Designing a nanobody against a DUF5675 domain-containing protein

The target is a DUF5675 domain-containing protein, with the sequence: MLVKIEDGFYLNSQHIIAVRISKNITDGCFMVGVEYTPHNTQALGIYQKTFANKIEAEIYLQNLHQQISK

The starting nanobody, numbered sequentially rather than by an antibody scheme, is: QVKLEESGGGLVQAGGSLRLSCAASGRSISNYLVGWFRQTPGKERELVAAISPRGGGTHYADSVKGRFTISRDNAKSTVYLQMNSLKPEDTAVYYCAARDAYTLEQYWGPGTQVTVSS

Modelled complex:
């Protein structure tokens, strides 16, 4: 099942390792990280998206959860 | 700076077991995504298993599911790969890699040879 990470970037749900939300203590921004198995054999897959507030990060995370849970 | 060193490789008969260790020095890798890759001569390196920071998520290649288990001990800054029911096709150099979740920098170990005889 394809999960939309952002416009033009989809991952097979089987390749998603974890989705995490964190707060950068330096600037207070929120980050959602998607850890995945890459097609490329030279790197571990990490995609990051930064949000100014927790609500926007939680909405993004909730959307990913809904896609994965289908 | 993070330095990774693998250990636990060697020669084992088919059906046997080995436990690989990846020890990190320099910094704690508790917030790193850590993976084991393997490579045979003439083939592309492949991801075998990965474990998220703090152990919340794991992934395995289809070829090793049910036989290999990845785990981590963050107090010792060490990641393990328990390899059971080994087959000759598991023969490869096994590499540990760790990627910082913040900076996205990735570090590699020098690799350890695993050889499975029939």
């Amino acid at each position: 099942m394809l999960v939309k990470i952002e416009d033009g970037f989809y991952l097979n749900s089987q390749h998603i390792i974890a989705v995490r939300i964190s707060k950068n203590i330096t600037d207070g921004c929120f980050m959602v990280g998607v850890e995945y198995t890459p097609h490329n054999t030279q790197a571990l897959g990490i995609y990051q998206k930064t949000f100014a507030n927790k609500i926007e990060a939680e909405i993004y995370l909730q959307n990913l959860h809904q896609q994965i849970s289908k | 700076q993070v330095k990774l060193e693998e250990s636990g490789g060697g020669l084992v008969q088919a059906g046997g077991s080995l436990r690989l260790s990846c020890a990190a020095s320099g910094r704690s890798i508790s917030n790193y995504l850590v993976g084991w890759f393997r490579q045979t001569p003439g083939k592309e390196r492949e991801l075998v298993a990965a474990i998220s920071p703090r152990g919340g998520g794991t992934h395995y290649a289809d070829s090793v599911k049910g036989r290999f288990t990845i785990s981590r001990d963050n107090a010792k800054s060490t990641v393990y790969l328990q390899m059971n029911s080994l087959k000759p096709e598991d023969t490869a150099v096994y590499y540990c890699a760790a990627r910082d979740a913040y900076t996205l920098e990735q570090y590699w170990g020098p690799g350890t040879q695993v050889t499975v005889s029939s």

All structures and outcomes here are computed predictions, and none has been tested in the laboratory.

What does Y102L+L104W do to the starting nanobody, our initial template? Both residues lie in CDR3, and neither has known contacts, since the template cannot be placed reliably on the target. The variant is predicted to bind more weakly. It has no dependable position either, so contacts cannot explain the loss, and the template stays.

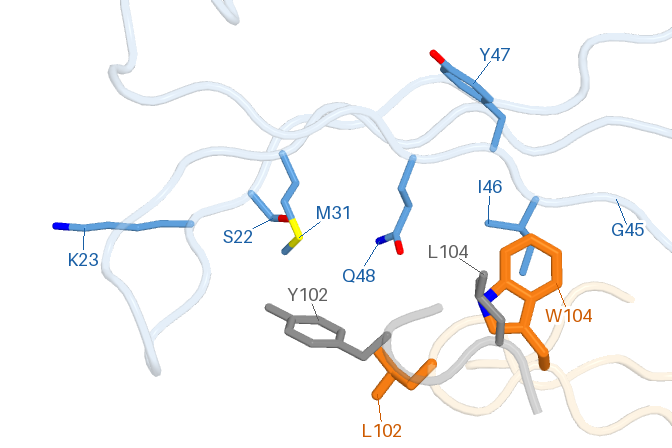
Y102L+L104W near target M31, I46 and Y47, with old side chains in gray, new ones in orange and target residues in blue. Dashes in these pictures mark polar contacts in a single prediction; the discussion ignores those that don't recur across predictions.

How does T58L+D100Y compare? It replaces a small polar residue in CDR2 and an acidic one in CDR3, neither with an identifiable partner. Predicted binding is weaker. The larger, more hydrophobic side chains leave the placement uncertain, with no contacts to show why.

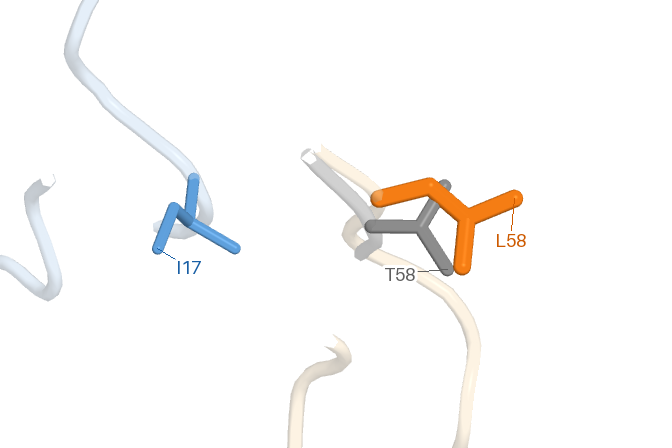
T58L beside target I17.

What happens with A97L+R99L, which puts leucines at the start of CDR3? The contacts of the old residues are again unknown. This variant is also expected to bind more weakly and is set aside. No convincing binding mode emerges, which suggests that simply adding hydrophobic surface is not enough.

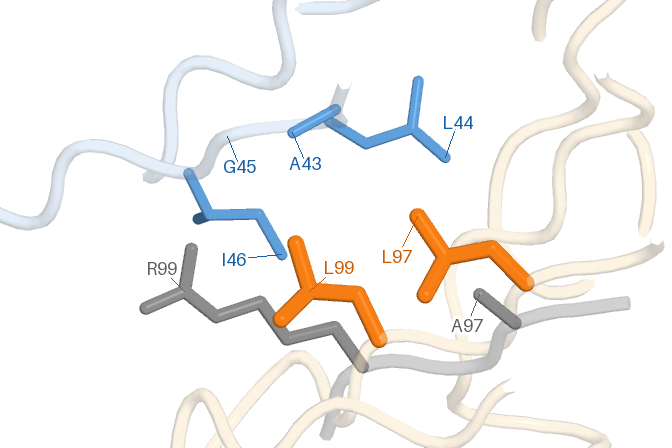
A97L+R99L near target A43, L44, G45 and I46.

What follows from P53M+H59L in CDR2, where neither the proline nor the histidine has an established contact? The variant is predicted to bind more tightly and becomes the template. It now sits in a defined position: M53 lies against target E35 and forms a backbone hydrogen bond to it, while L59 rests on target H15 and I17. Proline has no backbone NH and restricts a loop's shape, so replacing it may permit that bond. Leucine also suits the nonpolar I17, and this pair alone cannot tell us which change matters.

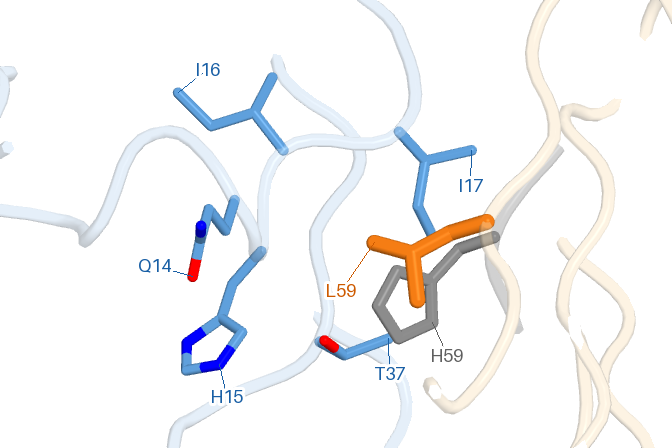
H59L with target H15, I17 and T37.

What is the effect of S52N+G55N in the same loop? S52 just grazes target I17, A18 and E35, and G55 makes no lasting contact. The variant is predicted to bind much more weakly, and its position on the target becomes uncertain. Asparagine may be too large at 52, or the CDR2 turn may rely on the flexibility of glycine at 55.

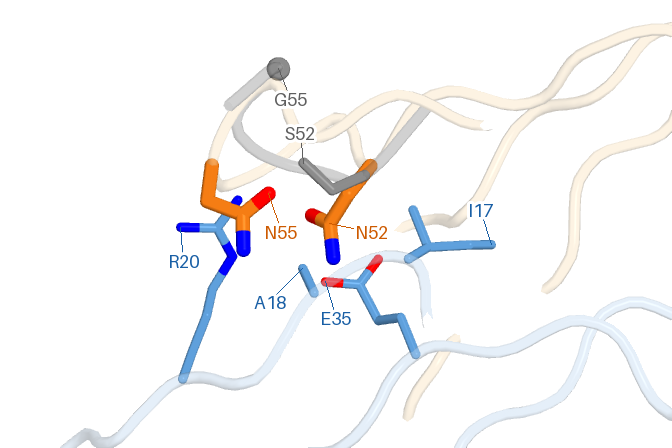
S52N+G55N laid onto the template's pose, near target I17, A18, R20 and E35.

How does G57T+A101I fare? G57 in CDR2 brushes target I17, and A101 in CDR3 brushes target I46 and Q48. Modelled binding is far weaker, with no reliable placement. Both new side chains branch right next to the backbone, which could restrict the loops or crowd the target, though either change might be responsible.

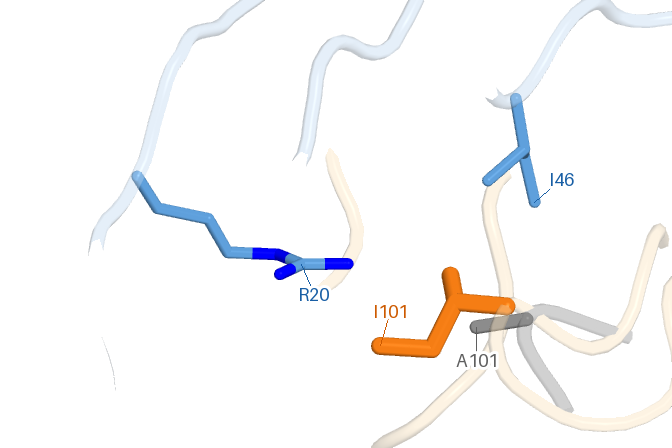
A101I near target R20 and I46.

What about M53N+G55E? M53 has the backbone hydrogen bond and close contact with target E35, whereas G55 has no regular partner. The variant is predicted to bind more weakly and loses the defined binding mode. Both variants that replace G55 have now lost ground, hinting that the turn needs glycine. Asparagine at 53, or a new negative charge on a loop facing target E35, could also be the cause.

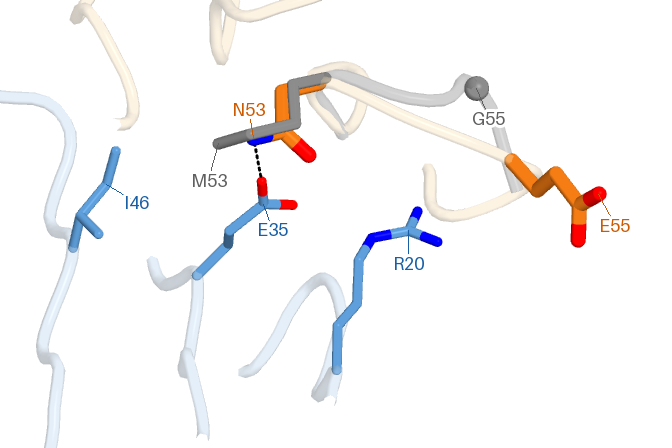
M53N+G55E near target R20, E35 and I46.

Where does M53A+L59H leave the design? It shortens the side chain lying on target E35 and restores histidine in place of the leucine on target H15 and I17. Predicted binding is about the same, so the template keeps M53 and L59. A53 retains the backbone bond to E35, and H59 lies against target I17 and T37. Elsewhere, binder Y102 gains contact with target S22, M31 and Q48, while binder F37 and R45 lose target Q42. This variant differs from the starting sequence only by P53A, so the earlier gain probably came from removing proline more than from adding methionine or leucine.

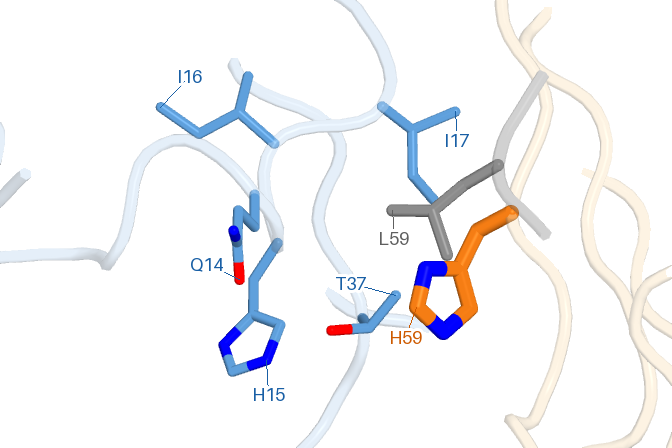
L59H with target H15, I17 and T37.

What does V34M+R54Y bring? V34 in CDR1 only skims target L44, and R54 in CDR2 lies against target R20, placing like charges close together. The variant is expected to bind about as tightly as the template and is not kept. M34 remains at the margin of L44, and Y54 rests on R20 without the repulsion. Binder F37 gains contact with target A43 and binder S52 a hydrogen bond to target E35, but binder Q106 loses its bond to the backbone of target Q42. The repulsion may cost little, or these shifts may cancel.

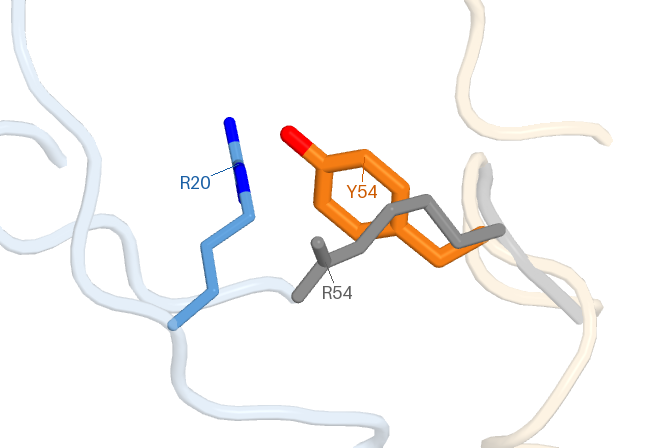
R54Y beside target R20.

What is the result of L33G+L104I? L33 in CDR1 nestles among target I17, E35, L44 and I46, while L104 in CDR3 leans on I46. The prediction is for much weaker binding, and the nanobody no longer settles in a clear position. Isoleucine keeps the size and character of L104, so the likelier cause is glycine at 33, which would leave a gap over a largely hydrophobic patch.

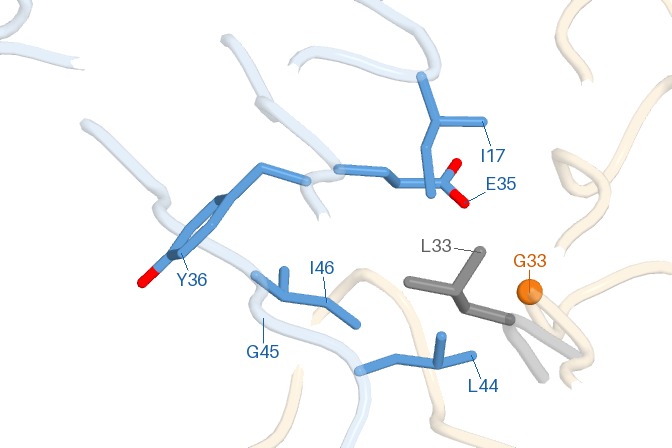
L33G with target I17, E35, L44 and I46.

How does S52A+R99K perform? S52 lightly touches target I17, A18 and E35. R99 lies along target L44 and I46 and hydrogen-bonds to the L44 backbone. This variant is predicted to bind more tightly and is the new template. A52 keeps the light contacts and also grazes target R20, while K99 keeps the bond and adds contact with target G45. Binder R45 and Q106 lose their contacts with target Q42, and binder R54 leaves target R20. The slimmer lysine may fit better along the target's strand, and alanine may spare the cost of partly burying a hydroxyl, but the credit cannot be divided.

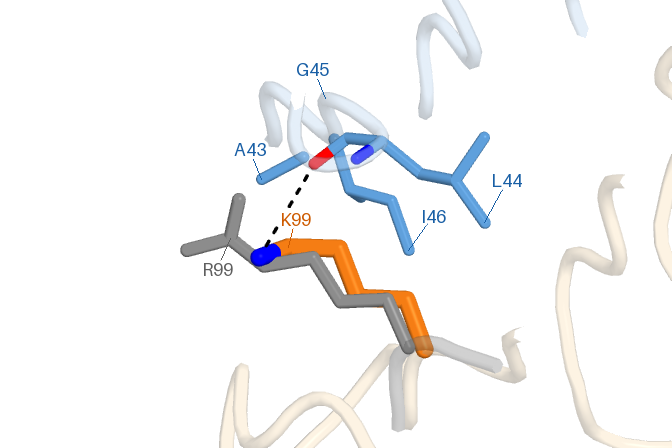
R99K with target L44, G45 and I46.

What comes of L33D+I51G? L33 still sits among target I17, E35, L44 and I46, and I51 in CDR2 has only a glancing contact with I17. Binding is predicted to be far weaker, and no trustworthy arrangement remains. Aspartate would put a negative charge among hydrophobic side chains and next to the acidic E35. Losing I51 could also loosen CDR2, since this residue usually helps anchor the loop in the nanobody's core.

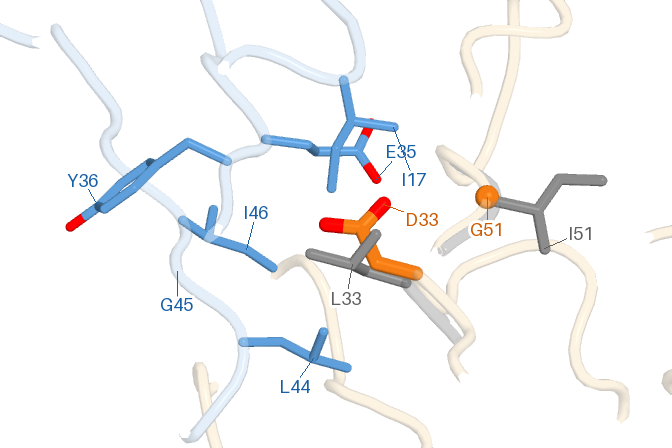
L33D+I51G laid onto the template's pose, near target I17, E35, L44 and I46.

And L33Y+T58L? This puts an aromatic ring in place of the leucine among target I17, E35, L44 and I46, and replaces a threonine at the fringe of I17. The variant is expected to bind much more weakly, with its placement unresolved. Tyrosine may be too bulky for the space leucine fills. However, T58L also appeared in an earlier variant with weaker predicted binding and may contribute.

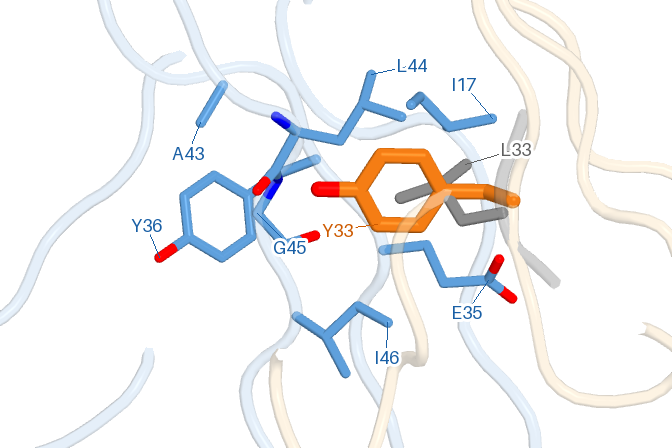
L33Y laid onto the template's pose, near target I17, E35, L44 and I46.

How does the design respond to V34Y+L104V? V34 is at the edge of target L44, and L104 rests on target I46. Computed binding is essentially unchanged, and so is the template. Y34 still only brushes L44, V104 has no persistent contact, and binder K99 loses target G45. The contact from 104 therefore seems dispensable, which strengthens the suspicion that L33G drove the loss in L33G+L104I.

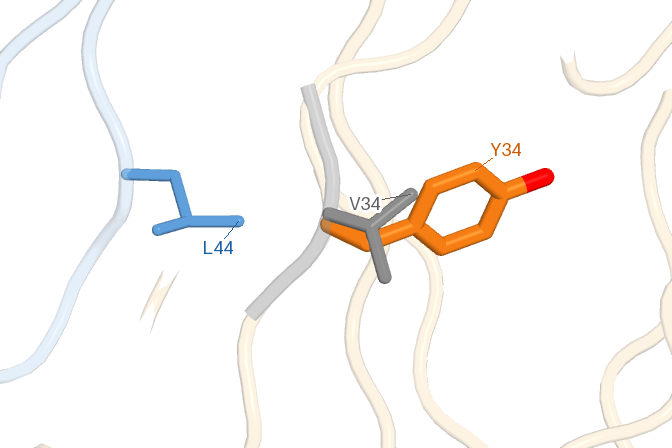
V34Y near target L44.

What would L33K+G57F do? It replaces the leucine contacting target I17, E35, L44 and I46, along with a glycine that skims target I17 and A18. The variant is predicted to bind far more weakly and has no well-defined position. Lysine could in principle pair with E35, but its charge probably suits the hydrophobic neighbours poorly, and phenylalanine may crowd position 57. Every replacement of L33 so far accompanies a large loss, though always alongside another change.

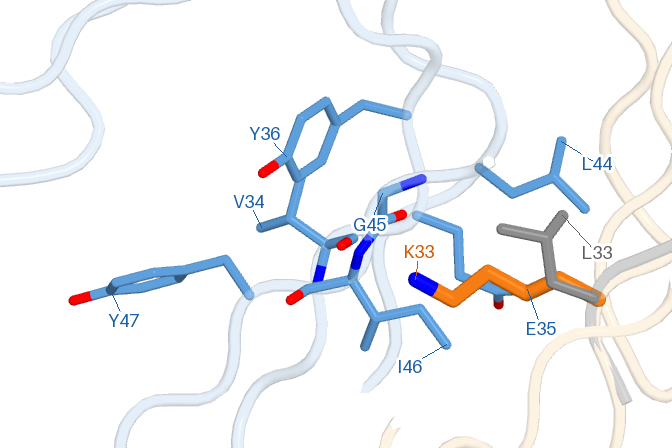
L33K laid onto the template's pose, near target E35, L44 and I46.

What happens with G57R+A101K? G57 makes faint contact with target I17 and A18, and A101 with target I46 and Q48. The variant is predicted to bind about as tightly as the template, which stays. R57 lies on I17 and A18 and hydrogen-bonds to the I17 backbone, while K101 remains peripheral. Binder M53 gains target I46, but binder A50 loses I17, perhaps offsetting the additions. Neither position needs to be small, so the earlier losses involving them may reflect side-chain shape or, for G57F, the accompanying change.

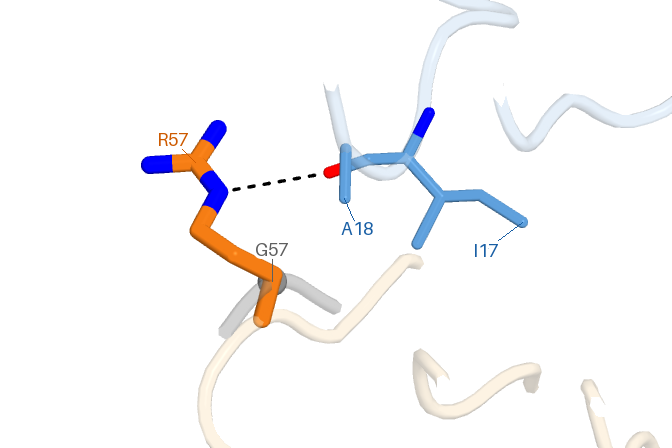
G57R with target I17 and A18.

How does I29L+Q106S compare? I29 in CDR1 has no consistent contact, while Q106 in CDR3 lies against target A43 and L44 and hydrogen-bonds to the L44 backbone. The variant is predicted to bind much more tightly and becomes the template. Neither L29 nor S106 makes a lasting contact, so the new contacts do not explain the gain. Serine might give the target's loop more room, or leucine might adjust CDR1 from within.

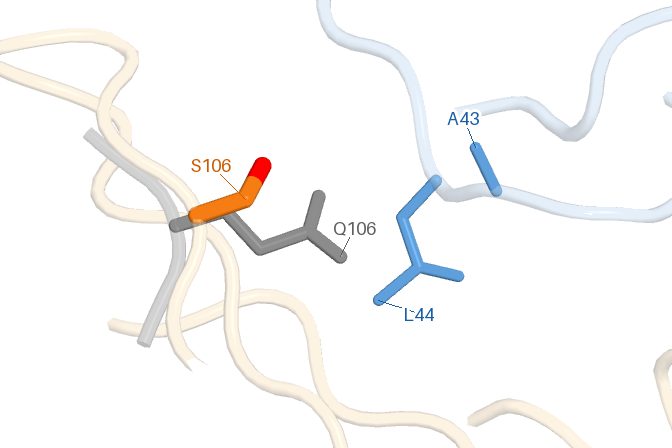
Q106S near target A43 and L44.

This is the best design overall, carrying I29L+S52A+P53M+H59L+R99K+Q106S. It is predicted to bind much more tightly than the starting nanobody, with moderate confidence in the modelled interface. Its sequence is: QVKLEESGGGLVQAGGSLRLSCAASGRSLSNYLVGWFRQTPGKERELVAAIAMRGGGTLYADSVKGRFTISRDNAKSTVYLQMNSLKPEDTAVYYCAAKDAYTLESYWGPGTQVTVSS

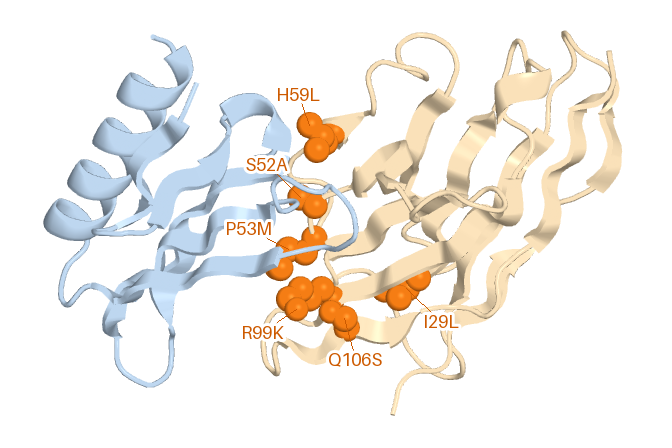
The final complex, with the target in pale blue, the binder in pale orange and side chains that differ from the start as orange spheres.

The predictions favor a binder that covers the target's hydrophobic I17, L44 and I46. Binder L33 reaches all of them and appears central, supported by A50 and L59 on I17, K99 along target L44 to I46, and the less essential L104 on I46. The framework holds the neighbouring target loop: binder F37 lies against Q42, A43 and L44, binder E44 hydrogen-bonds to Q42, and binder L47 contacts T37 and T41, bonding backbone to backbone with T41. These framework residues were never varied.

In CDR2, the predictions favor a small residue at 52, glycine at 55, and methionine or alanine at 53, where the final design makes backbone hydrogen bonds to target R20 and E35. They also favor lysine at 99, leucine at 29 and serine at 106, although each arrived as part of a pair. Binder positions 34, 54 and 59 appear tolerant. The choices to avoid are proline at 53, glycine, a charge or a bulky ring at 33, and possibly leucine at 58 or side chains that branch near the backbone at 57 and 101.